# An antibody Fv against bacteriophage lambda head decoration protein D

The binder covers a patch of bacteriophage lambda head decoration protein D made of strands and neighbouring loops, where aromatic and aliphatic side chains lie among histidines and a few charged residues.

Target: MAKIRVTEYSNRKEILKYDHYVSEAIVLTQANSTTVDGKKIVKAGTILPANNATAKGVVLYDVDVTNGDEVGSLVIHGFIDKSKLPVQPDSAAITALPMIKFI

Starting Fv: VH: EVQLVESGGGLVQPGGSLRLSCAASGFTFDDYFMHWVRQAPGKGLEWVASIFPKNGVTYYADSVKGRFTISADTSKNTAYLQMNSLRAEDTAVYYCARESFDIDPPGAFEYWGQGTLVTVSS VL: DIQMTQSPSSLSASVGDRVTITCRASQSIEWGLAWYQQKPGKAPKLLIYSADNLQSGVPSRFSGSRSGTDFTLTISSLQPEDFATYYCQQTYLKGPQTYTFGQGTKVEIK

Structure prediction before any mutation:
């Protein structure tokens, strides 16, 4: 089981409605990314592994994976501001994430 | 339906050790912060420690850091408080509590056990 | 660390009186405050969450309010069963996950 960090960076709370959350470390890959200004970025608010019934959490902060896999933070418990998400959660993803409230 | 039952309290001498248990039922144990809160005789409530059972992240009050360890066994739906190097001032009723999730904003303790008494006396 | 200062430490009142209990936070906790009732020999019971929201099953004579860092629990018409000690608790949801209780207010019925 991955070790949980409750560590904060200056812009990493933008998707959180409340700073009351639990996250897990996760390895992020280019498959999880979008291209932003020539870089491969896994954006805060990305639902992983996918925005569907397999969902396990929400990426907490942007991670640059242009040069390979990087460790990020996956929210597994908490309160997410829907207005800050790059893509809205599918109903199946919401059902798969009972300990994440999308407000 | 949600129930929390503490056990393991008793009389112990200063410097001794004791382990408290909080057996939980009626909810998905792994998914809620669990807390220990104590109350010395005739005194107020004092938060002691917290755990998120799914991943084991923990927090402690300064008064118990280094002496107490909160843990959880998700297969038994039970939280524990291992208390070492006990002092007279640790004498209290110890409650376990479950933090709410379904309220907005969250963070209040919605469910409490009935407590277990720990007496530290020479 | 956030300190919660509760006042008064005790009070006596008659059935039917309006009772107010105040809790002051040492810094902003926004709406992150809960109120609990504890009767002798019993565990605390949640009354108010998020400063001003009434918990299900709690009588409507109980209410909470906030003005900055000052929080008030009001019992609009005191009943005999309201004899208890009342505690506030900060549930601040920004920063470290620590919880701090006020020292309590004992309410006695004359």
């Amino acid at each position: 089981m991955a070790k949980i960090r409750v560590t904060e960076y200056s812009n990493r709370k933008e998707i959180l409605k409340y700073d009351h959350y639990v996250s897990e470390a996760i390895v992020l890959t280019q498959a999880n990314s979008t291209t932003v200004d020539g870089k491969k970025i896994v954006k805060a608010g990305t639902i992983l592994p996918a925005n569907n019934a397999t969902a396990k959490g929400v990426v907490l902060y942007d991670v640059d994976v242009t040069n390979g896999d990087e460790v990020g933070s996956l929210v597994i418990h908490g309160f997410i501001d829907k207005s800050k998400l790059p893509v809205q959660p599918d109903s199946a993803a919401i059902t798969a994430l009972p300990m994440i409230k999308f407000i | 339906e949600v129930q929390l039952v503490e056990s393991g309290g008793g009389l112990v001498q200063p410097g001794g050790s004791l382990r408290l248990s909080c057996a939980a039922s009626g909810f998905t144990f792994d998914d809620y912060f669990m807390h220990w809160v104590r109350q010395a005789p005739g005194k107020g409530l004092e938060w002691v420690a917290s755990i998120f059972p799914k991943n084991g992240v923990t927090y402690y009050a300064d008064s118990v850091k280094g002496r107490f360890t909160i843990s959880a066994d998700t297969s038994k739906n039970t939280a524990y408080l291992q208390m070492n190097s006990l002092r007279a001032e640790d004498t209290a009723v110890y409650y376990c509590a479950r933090e709410s999730f379904d309220i907005d904003p969250p963070g209040a303790f919605e469910y409490w056990g009935q407590g277990t008494l720990v007496t530290v006396s020479s | 660390d956030i300190q919660m200062t509760q006042s008064p430490s005790s009070l006596s009142a008659s059935v039917g009186d309006r009772v107010t209990i105040t809790c002051r936070a040492s810094q902003s906790i926004e709406w992150g405050l809960a109120w609990y009732q504890q009767k002798p020999g019993k565990a605390p019971k949640l009354l108010i969450y998020s400063a001003d929201n009434l918990q299900s099953g709690v009588p409507s004579r109980f209410s909470g309010s906030r003005s900055g860092t000052d929080f008030t629990l009001t019992i609009s018409s005191l009943q005999p069963e309201d004899f208890a000690t009342y505690y506030c608790q900060q549930t601040y949801l920004k920063g470290p996950q620590t919880y701090t209780f006020g020292q309590g207010t004992k309410v006695e019925i004359k």

All structures and outcomes here are computed, with a model's scoring of the interface standing in for binding measurements. Binder residues carry H: or L: for the heavy or light chain and are numbered sequentially along each chain, not by an antibody scheme. Target residues have no prefix. Each round modifies the current lead, the best design so far.

## The heavy chain facing His20, Val22 and His77

Round 1 makes the swap H:E99Q in CDR-H3, where the glutamate lies against His20 and hydrogen bonds to it. The variant scores below the starting design, which remains the current lead. The model cannot place it reliably on the target. Since glutamine can also form hydrogen bonds, the lost negative charge may be what matters.

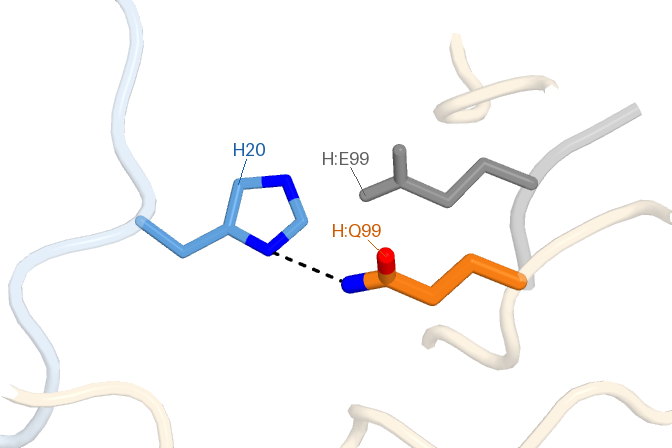
H:E99Q beside target His20, with the old side chain gray, the new one orange and the target blue. The close-ups each come from a single predicted structure, whose polar contacts are dashed; only those that persist from model to model count as bonds in the text.

Round 2 tries H:F33Y in CDR-H1, whose phenylalanine rests on His20 and Val22. The score is essentially unchanged, and the swap is left behind. Tyrosine keeps both contacts and adds a hydrogen bond to the Tyr21 backbone, which perhaps only repays the cost of stripping water from the hydroxyl.

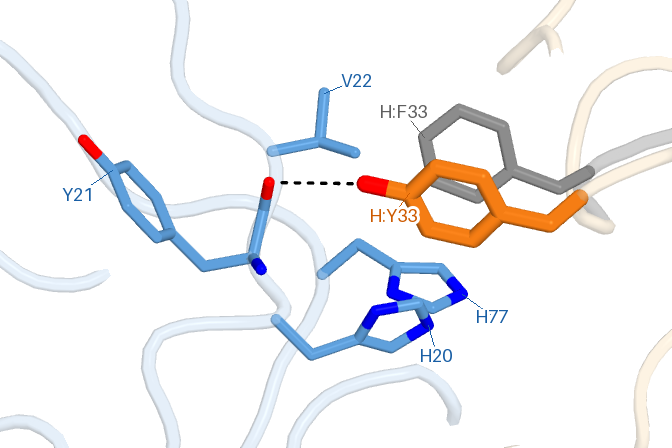
H:F33Y with target His20, Tyr21, Val22 and His77.

Round 3 makes the same chemical change in CDR-H2, H:F52Y, on a ring touching Val22 and His77. This design is superior by the score and becomes the current lead. The packing survives and a hydrogen bond to His77 appears, the likely source of the gain.

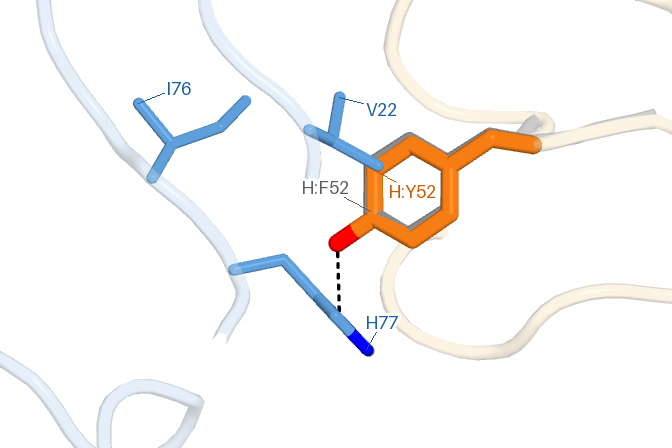
H:F52Y with target Val22, Ile76 and His77.

## CDR-H3 near Phe79 and CDR-L3 near Asp19

Round 4 combines H:F101L + L:G95Q. H:Phe101 spreads over His77, Phe79, Met99, Ile100 and Lys101, while L:Gly95 just grazes Asp19. The pair scores below the current lead and is dropped. L:Gln95 packs and hydrogen bonds with Asp19 and Tyr21, but H:Leu101 retains only His77. H:Tyr32 also leaves Met99, and L:Leu93 loses its backbone hydrogen bond with His20. Losing the broad ring is the likelier cause, though the swaps are not separated.

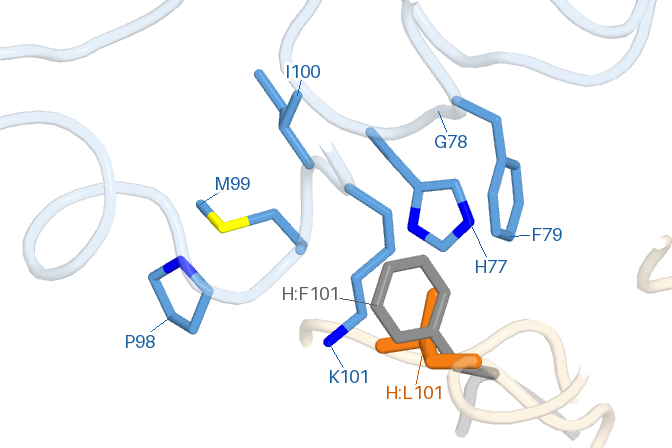
H:F101L with target His77, Phe79, Met99, Lys101 and their neighbours.

Round 5 introduces L:K94W + L:G95P. The lysine only brushes Lys17 and Asp19, and the glycine grazes Asp19. The result scores above the current lead, so both swaps are carried forward. L:Trp94 lies against Asp19 and His20, while L:Pro95 makes no lasting contact. H:Pro106 gains His20 and L:Tyr92 gains Tyr18, as L:Leu93 gives up Tyr18 and its backbone bonds with Asp19 and His20. The indole may supply packing surface while proline restricts the loop, but the credit belongs to the pair.

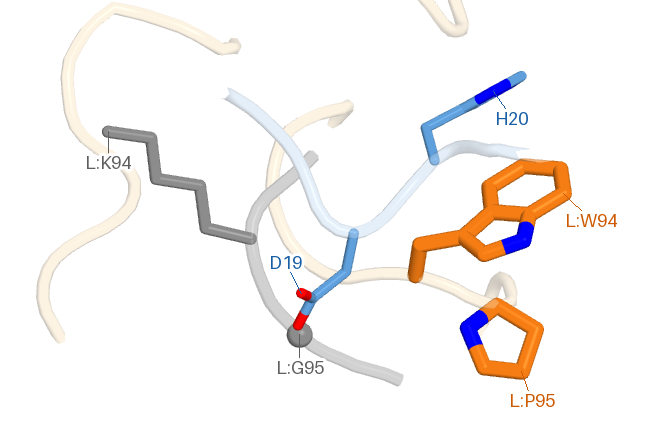
L:K94W + L:G95P at target Asp19 and His20, with the old binder overlaid on the new pose.

## The heavy-chain loops around Val22, Met99 and Tyr18

Round 6 tests H:V57T in CDR-H2, where the valine has no persistent target contact. It scores about level with the current lead and is not kept. Threonine, similar in size, only skims Val22 and seems to find no use for its hydroxyl.

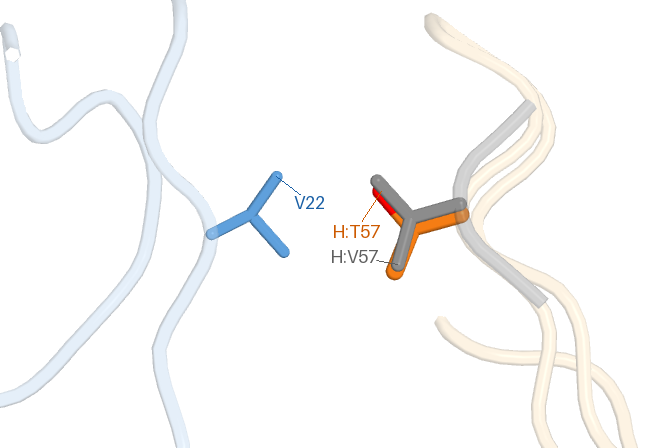
H:V57T near target Val22.

Round 7 changes all three heavy-chain loops with H:D31I + H:Y52L + H:P105F. H:Asp31 touches Met99 and hydrogen bonds through its backbone to His77. H:Tyr52 sits on Val22 and His77, bonding to the latter, and H:Pro105 meets Tyr18. By the score the combination is superior, and it takes over as the current lead.

H:Ile31 now packs against Pro98 and Met99, H:Leu52 against His77 and Met99, and H:Phe105 against Tyr18. H:Lys54 reaches Met99, H:Asn55 reaches Ile76, and the salt bridge to Lys101 passes from H:Asp102 to H:Asp104. Packing of H:Tyr32 with Met99 and H:Glu99 with His20 disappears. Better nonpolar cover around Met99 plausibly outweighs the lost hydrogen bonds, although no swap is isolated and leucine alone need not beat tyrosine.

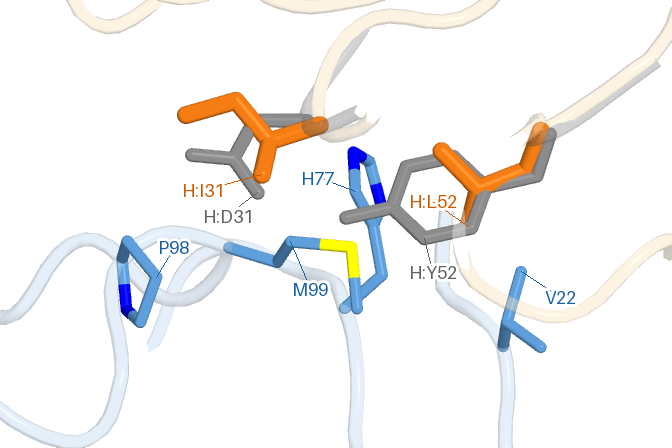
H:Y52L + H:D31I with target Val22, His77, Pro98 and Met99, the old binder overlaid on the new pose.

Round 8 repeats H:V57T, now that the valine packs against Val22. Again the score hardly moves, and valine stays. Threonine makes only a glancing contact with Val22, suggesting that this packing contributes little.

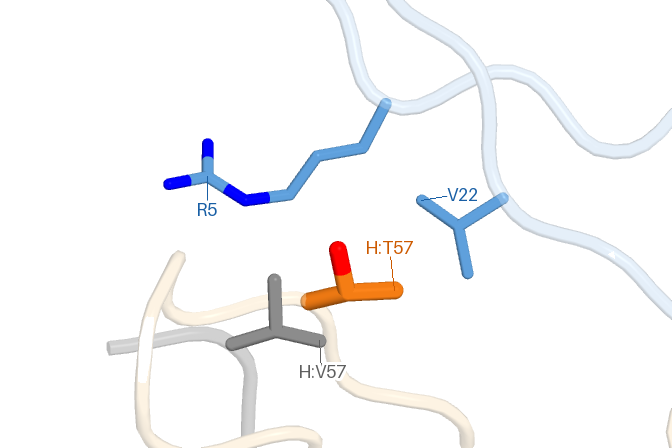
H:V57T with target Arg5 and Val22.

## CDR-H3 and CDR-L3 around Phe79 and His20

Round 9 makes H:F109M near the end of CDR-H3, where the phenylalanine has no stable contact with the target. The variant scores above the current lead and replaces it. Methionine makes no stable contact either, so direct contacts do not explain the gain. Elsewhere, H:Leu52 picks up Val22, and His20 trades its hydrogen bond with H:Glu99 for one with the L:Thr91 backbone, plus packing from L:Tyr99. The flexible side chain may let the two variable domains settle differently.

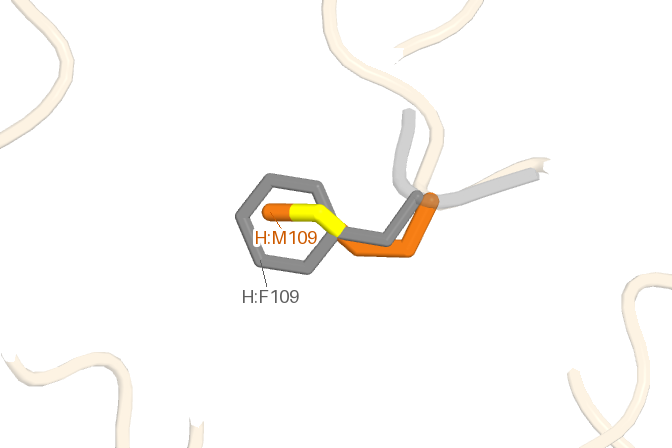
H:F109M, with no target residue near enough to draw.

Round 10 applies H:F101A to the ring that contacts His77, Phe79 and the stretch from Pro98 to Lys101. It scores far below the current lead and is discarded. No dependable bound arrangement emerges. A methyl group presumably cannot fill the ring's space, which also fits the shrunken contacts of leucine in round 4.

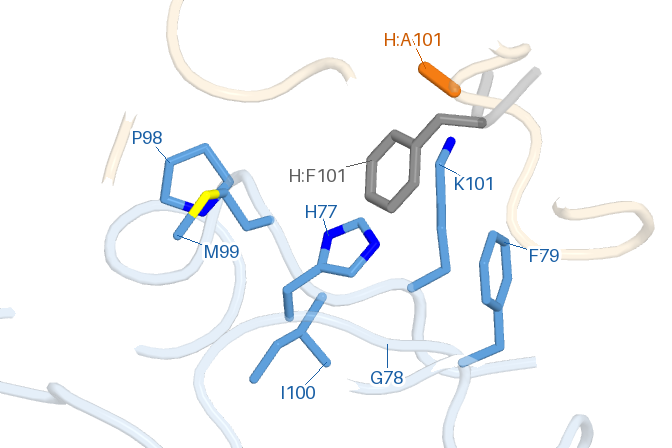
H:F101A overlaid on the earlier pose, with target His77 to Phe79 and Pro98 to Lys101.

Round 11 brings together H:S100V + L:L93Y + L:W94Q. The serine lightly touches Phe79, as the leucine does His20, while the tryptophan covers Asp19, His20 and Tyr21 and hydrogen bonds to the Tyr21 backbone. The trio is far inferior by the score, and none is kept. Its placement on the target is uncertain. Removing the indole is a natural suspect, but either enlarged side chain could also disturb its loop.

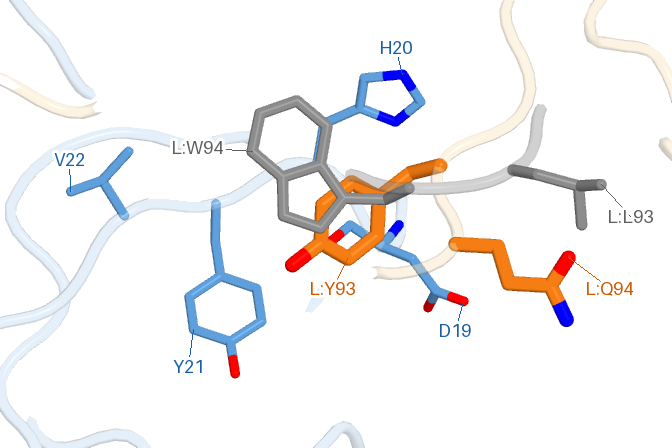
L:L93Y + L:W94Q overlaid on the earlier pose, with target Asp19 to Val22.

Round 12 tries H:P106Y, replacing a proline that nestles against Tyr18, His20 and Phe79. The score falls far below that of the current lead, so proline stays. Tyrosine keeps Tyr18 and Phe79 but loses His20. H:Phe105 leaves Tyr18, and H:Asp104 loses both its Lys101 salt bridge and its contact with target Ile103, which H:Ile103 now touches. These scattered changes suggest that the compact, rigid proline holds CDR-H3 in shape.

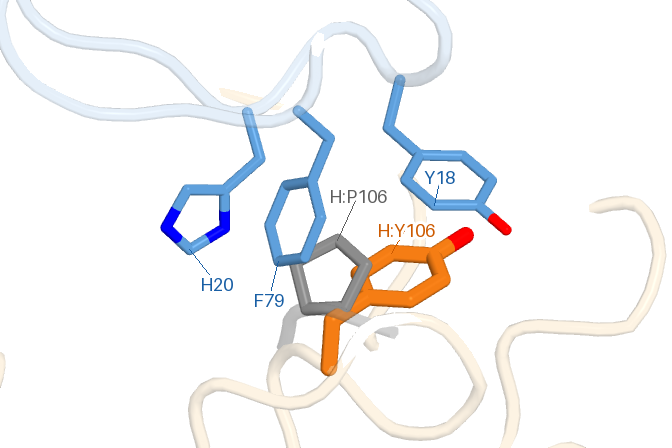
H:P106Y with target Tyr18, His20 and Phe79.

Round 13 makes L:T91L in CDR-L3, at the residue whose backbone hydrogen bonds to His20. This variant is far inferior by the score and is set aside. Leucine scarcely reaches His20, and H:Leu52 loses Val22. Hydrogen bonds from H:Glu99 to His20 and from the H:Asp104 backbone to Tyr18 evidently do not compensate. The bulkier side chain probably displaces its own backbone, which is how a swap can break a bond the side chain never makes.

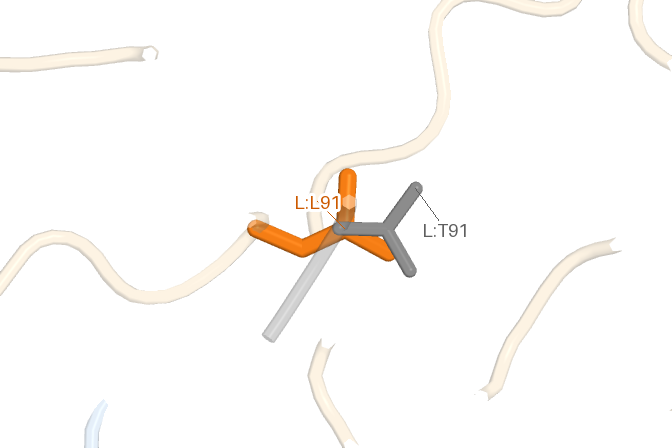
L:T91L, with no target residue within drawing range.

Round 14 tests L:Y99L, also in CDR-L3, where the tyrosine both packs against His20 and hydrogen bonds to it. The design scores far below the current lead and is rejected. The model finds no trustworthy docking for it. Leucine has neither ring nor hydroxyl, and either loss could be responsible.

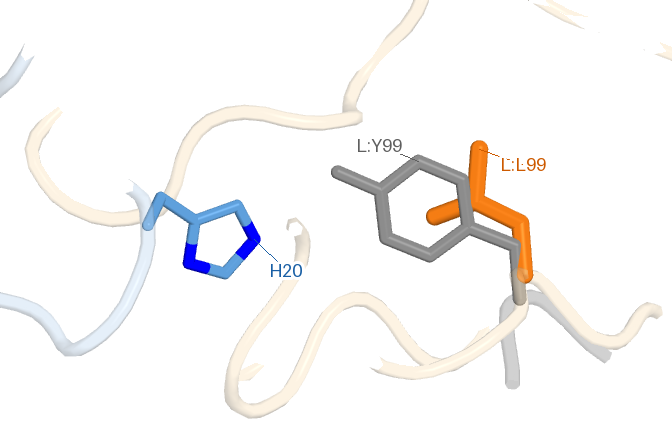
L:Y99L overlaid on the earlier pose, beside target His20.

## CDR-H2 together with the CDR3 loops

Round 15 pairs H:L52H + H:P106L. The leucine contacts Val22, His77 and Met99, and the proline contacts Tyr18, His20 and Phe79. By the score the pair is far inferior, and the current lead stands. The predicted complex is too uncertain to read contacts from. Losing proline may unsettle CDR-H3, as inferred in round 12, and polar histidine may suit Val22 and Met99 poorly.

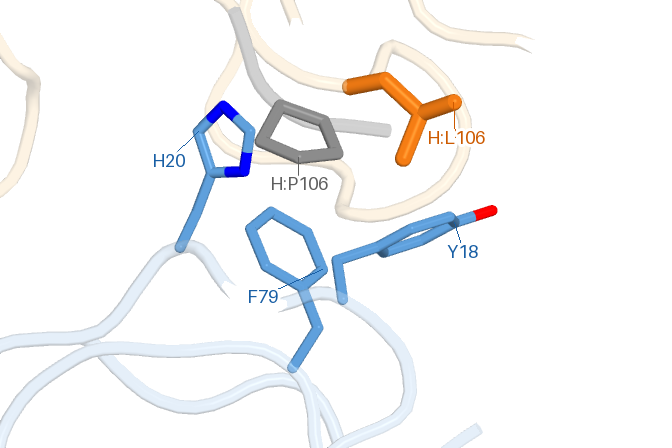
H:P106L overlaid on the earlier pose, with target Tyr18, His20 and Phe79.

Round 16 combines H:L52F + H:D102W + L:L93G. H:Leu52 lies on Val22, His77 and Met99, while the aspartate only grazes Lys101 and L:Leu93 only grazes His20. The variant scores far below the current lead and is not adopted. It has no reliable placement, so contacts offer no explanation. Phenylalanine is accommodated at H:52 in the starting design, which hints at the bulky tryptophan or flexible glycine, though its surroundings have since changed.

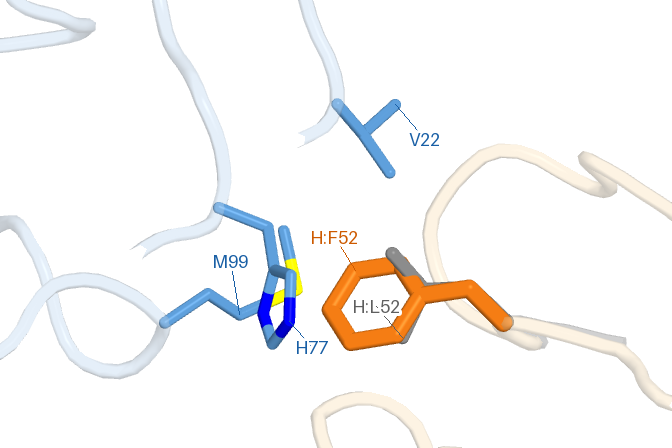
H:L52F overlaid on the earlier pose, with target Val22, His77 and Met99.

## The whole interface

The best design is the one from round 9, which scores far above the start and has a confidently predicted interface. It carries H:D31I + H:F52L + H:P105F + H:F109M + L:K94W + L:G95P.

Final Fv: VH: EVQLVESGGGLVQPGGSLRLSCAASGFTFDIYFMHWVRQAPGKGLEWVASILPKNGVTYYADSVKGRFTISADTSKNTAYLQMNSLRAEDTAVYYCARESFDIDFPGAMEYWGQGTLVTVSS VL: DIQMTQSPSSLSASVGDRVTITCRASQSIEWGLAWYQQKPGKAPKLLIYSADNLQSGVPSRFSGSRSGTDFTLTISSLQPEDFATYYCQQTYLWPPQTYTFGQGTKVEIK

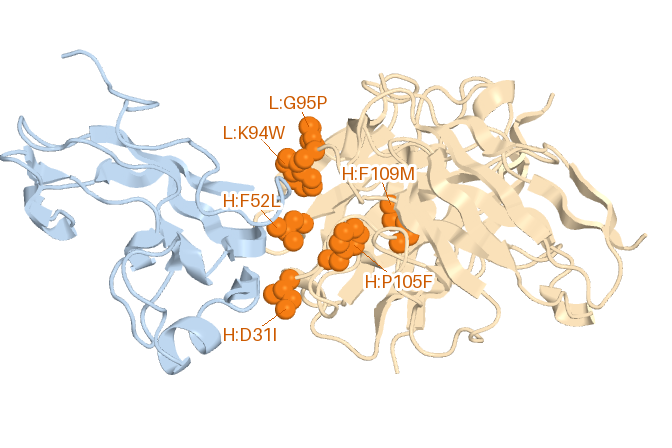
The final complex, with the target pale blue, the binder pale orange and side chains that differ from the start as orange spheres.

The predictions favor a binder that holds two neighbouring areas. On the surface formed by His77, Phe79 and Pro98 to Lys101, they favor a broad aromatic ring at H:101. Around His20, they favor tyrosine at L:99, a compact residue such as threonine at L:91 and proline at H:106. Single swaps support each of these, along with methionine at H:109, which seems to act indirectly.

With support only from combined swaps, they also favor tryptophan and proline at L:94 and L:95, aliphatic side chains at H:31 and H:52 beside Met99, and phenylalanine at H:105 against Tyr18. In the final model, H:Asp104 supplies the acidic partner for Lys101.

The changes to avoid, by these predictions, are shrinking the aromatic anchors, enlarging L:91 or H:106 and, at least in the starting design, neutralizing H:Glu99. Added hydroxyls at H:33 and H:57 make little difference. An extra hydrogen bond can help, but predicted binding here appears to depend more on close packing and on loops that keep their shape.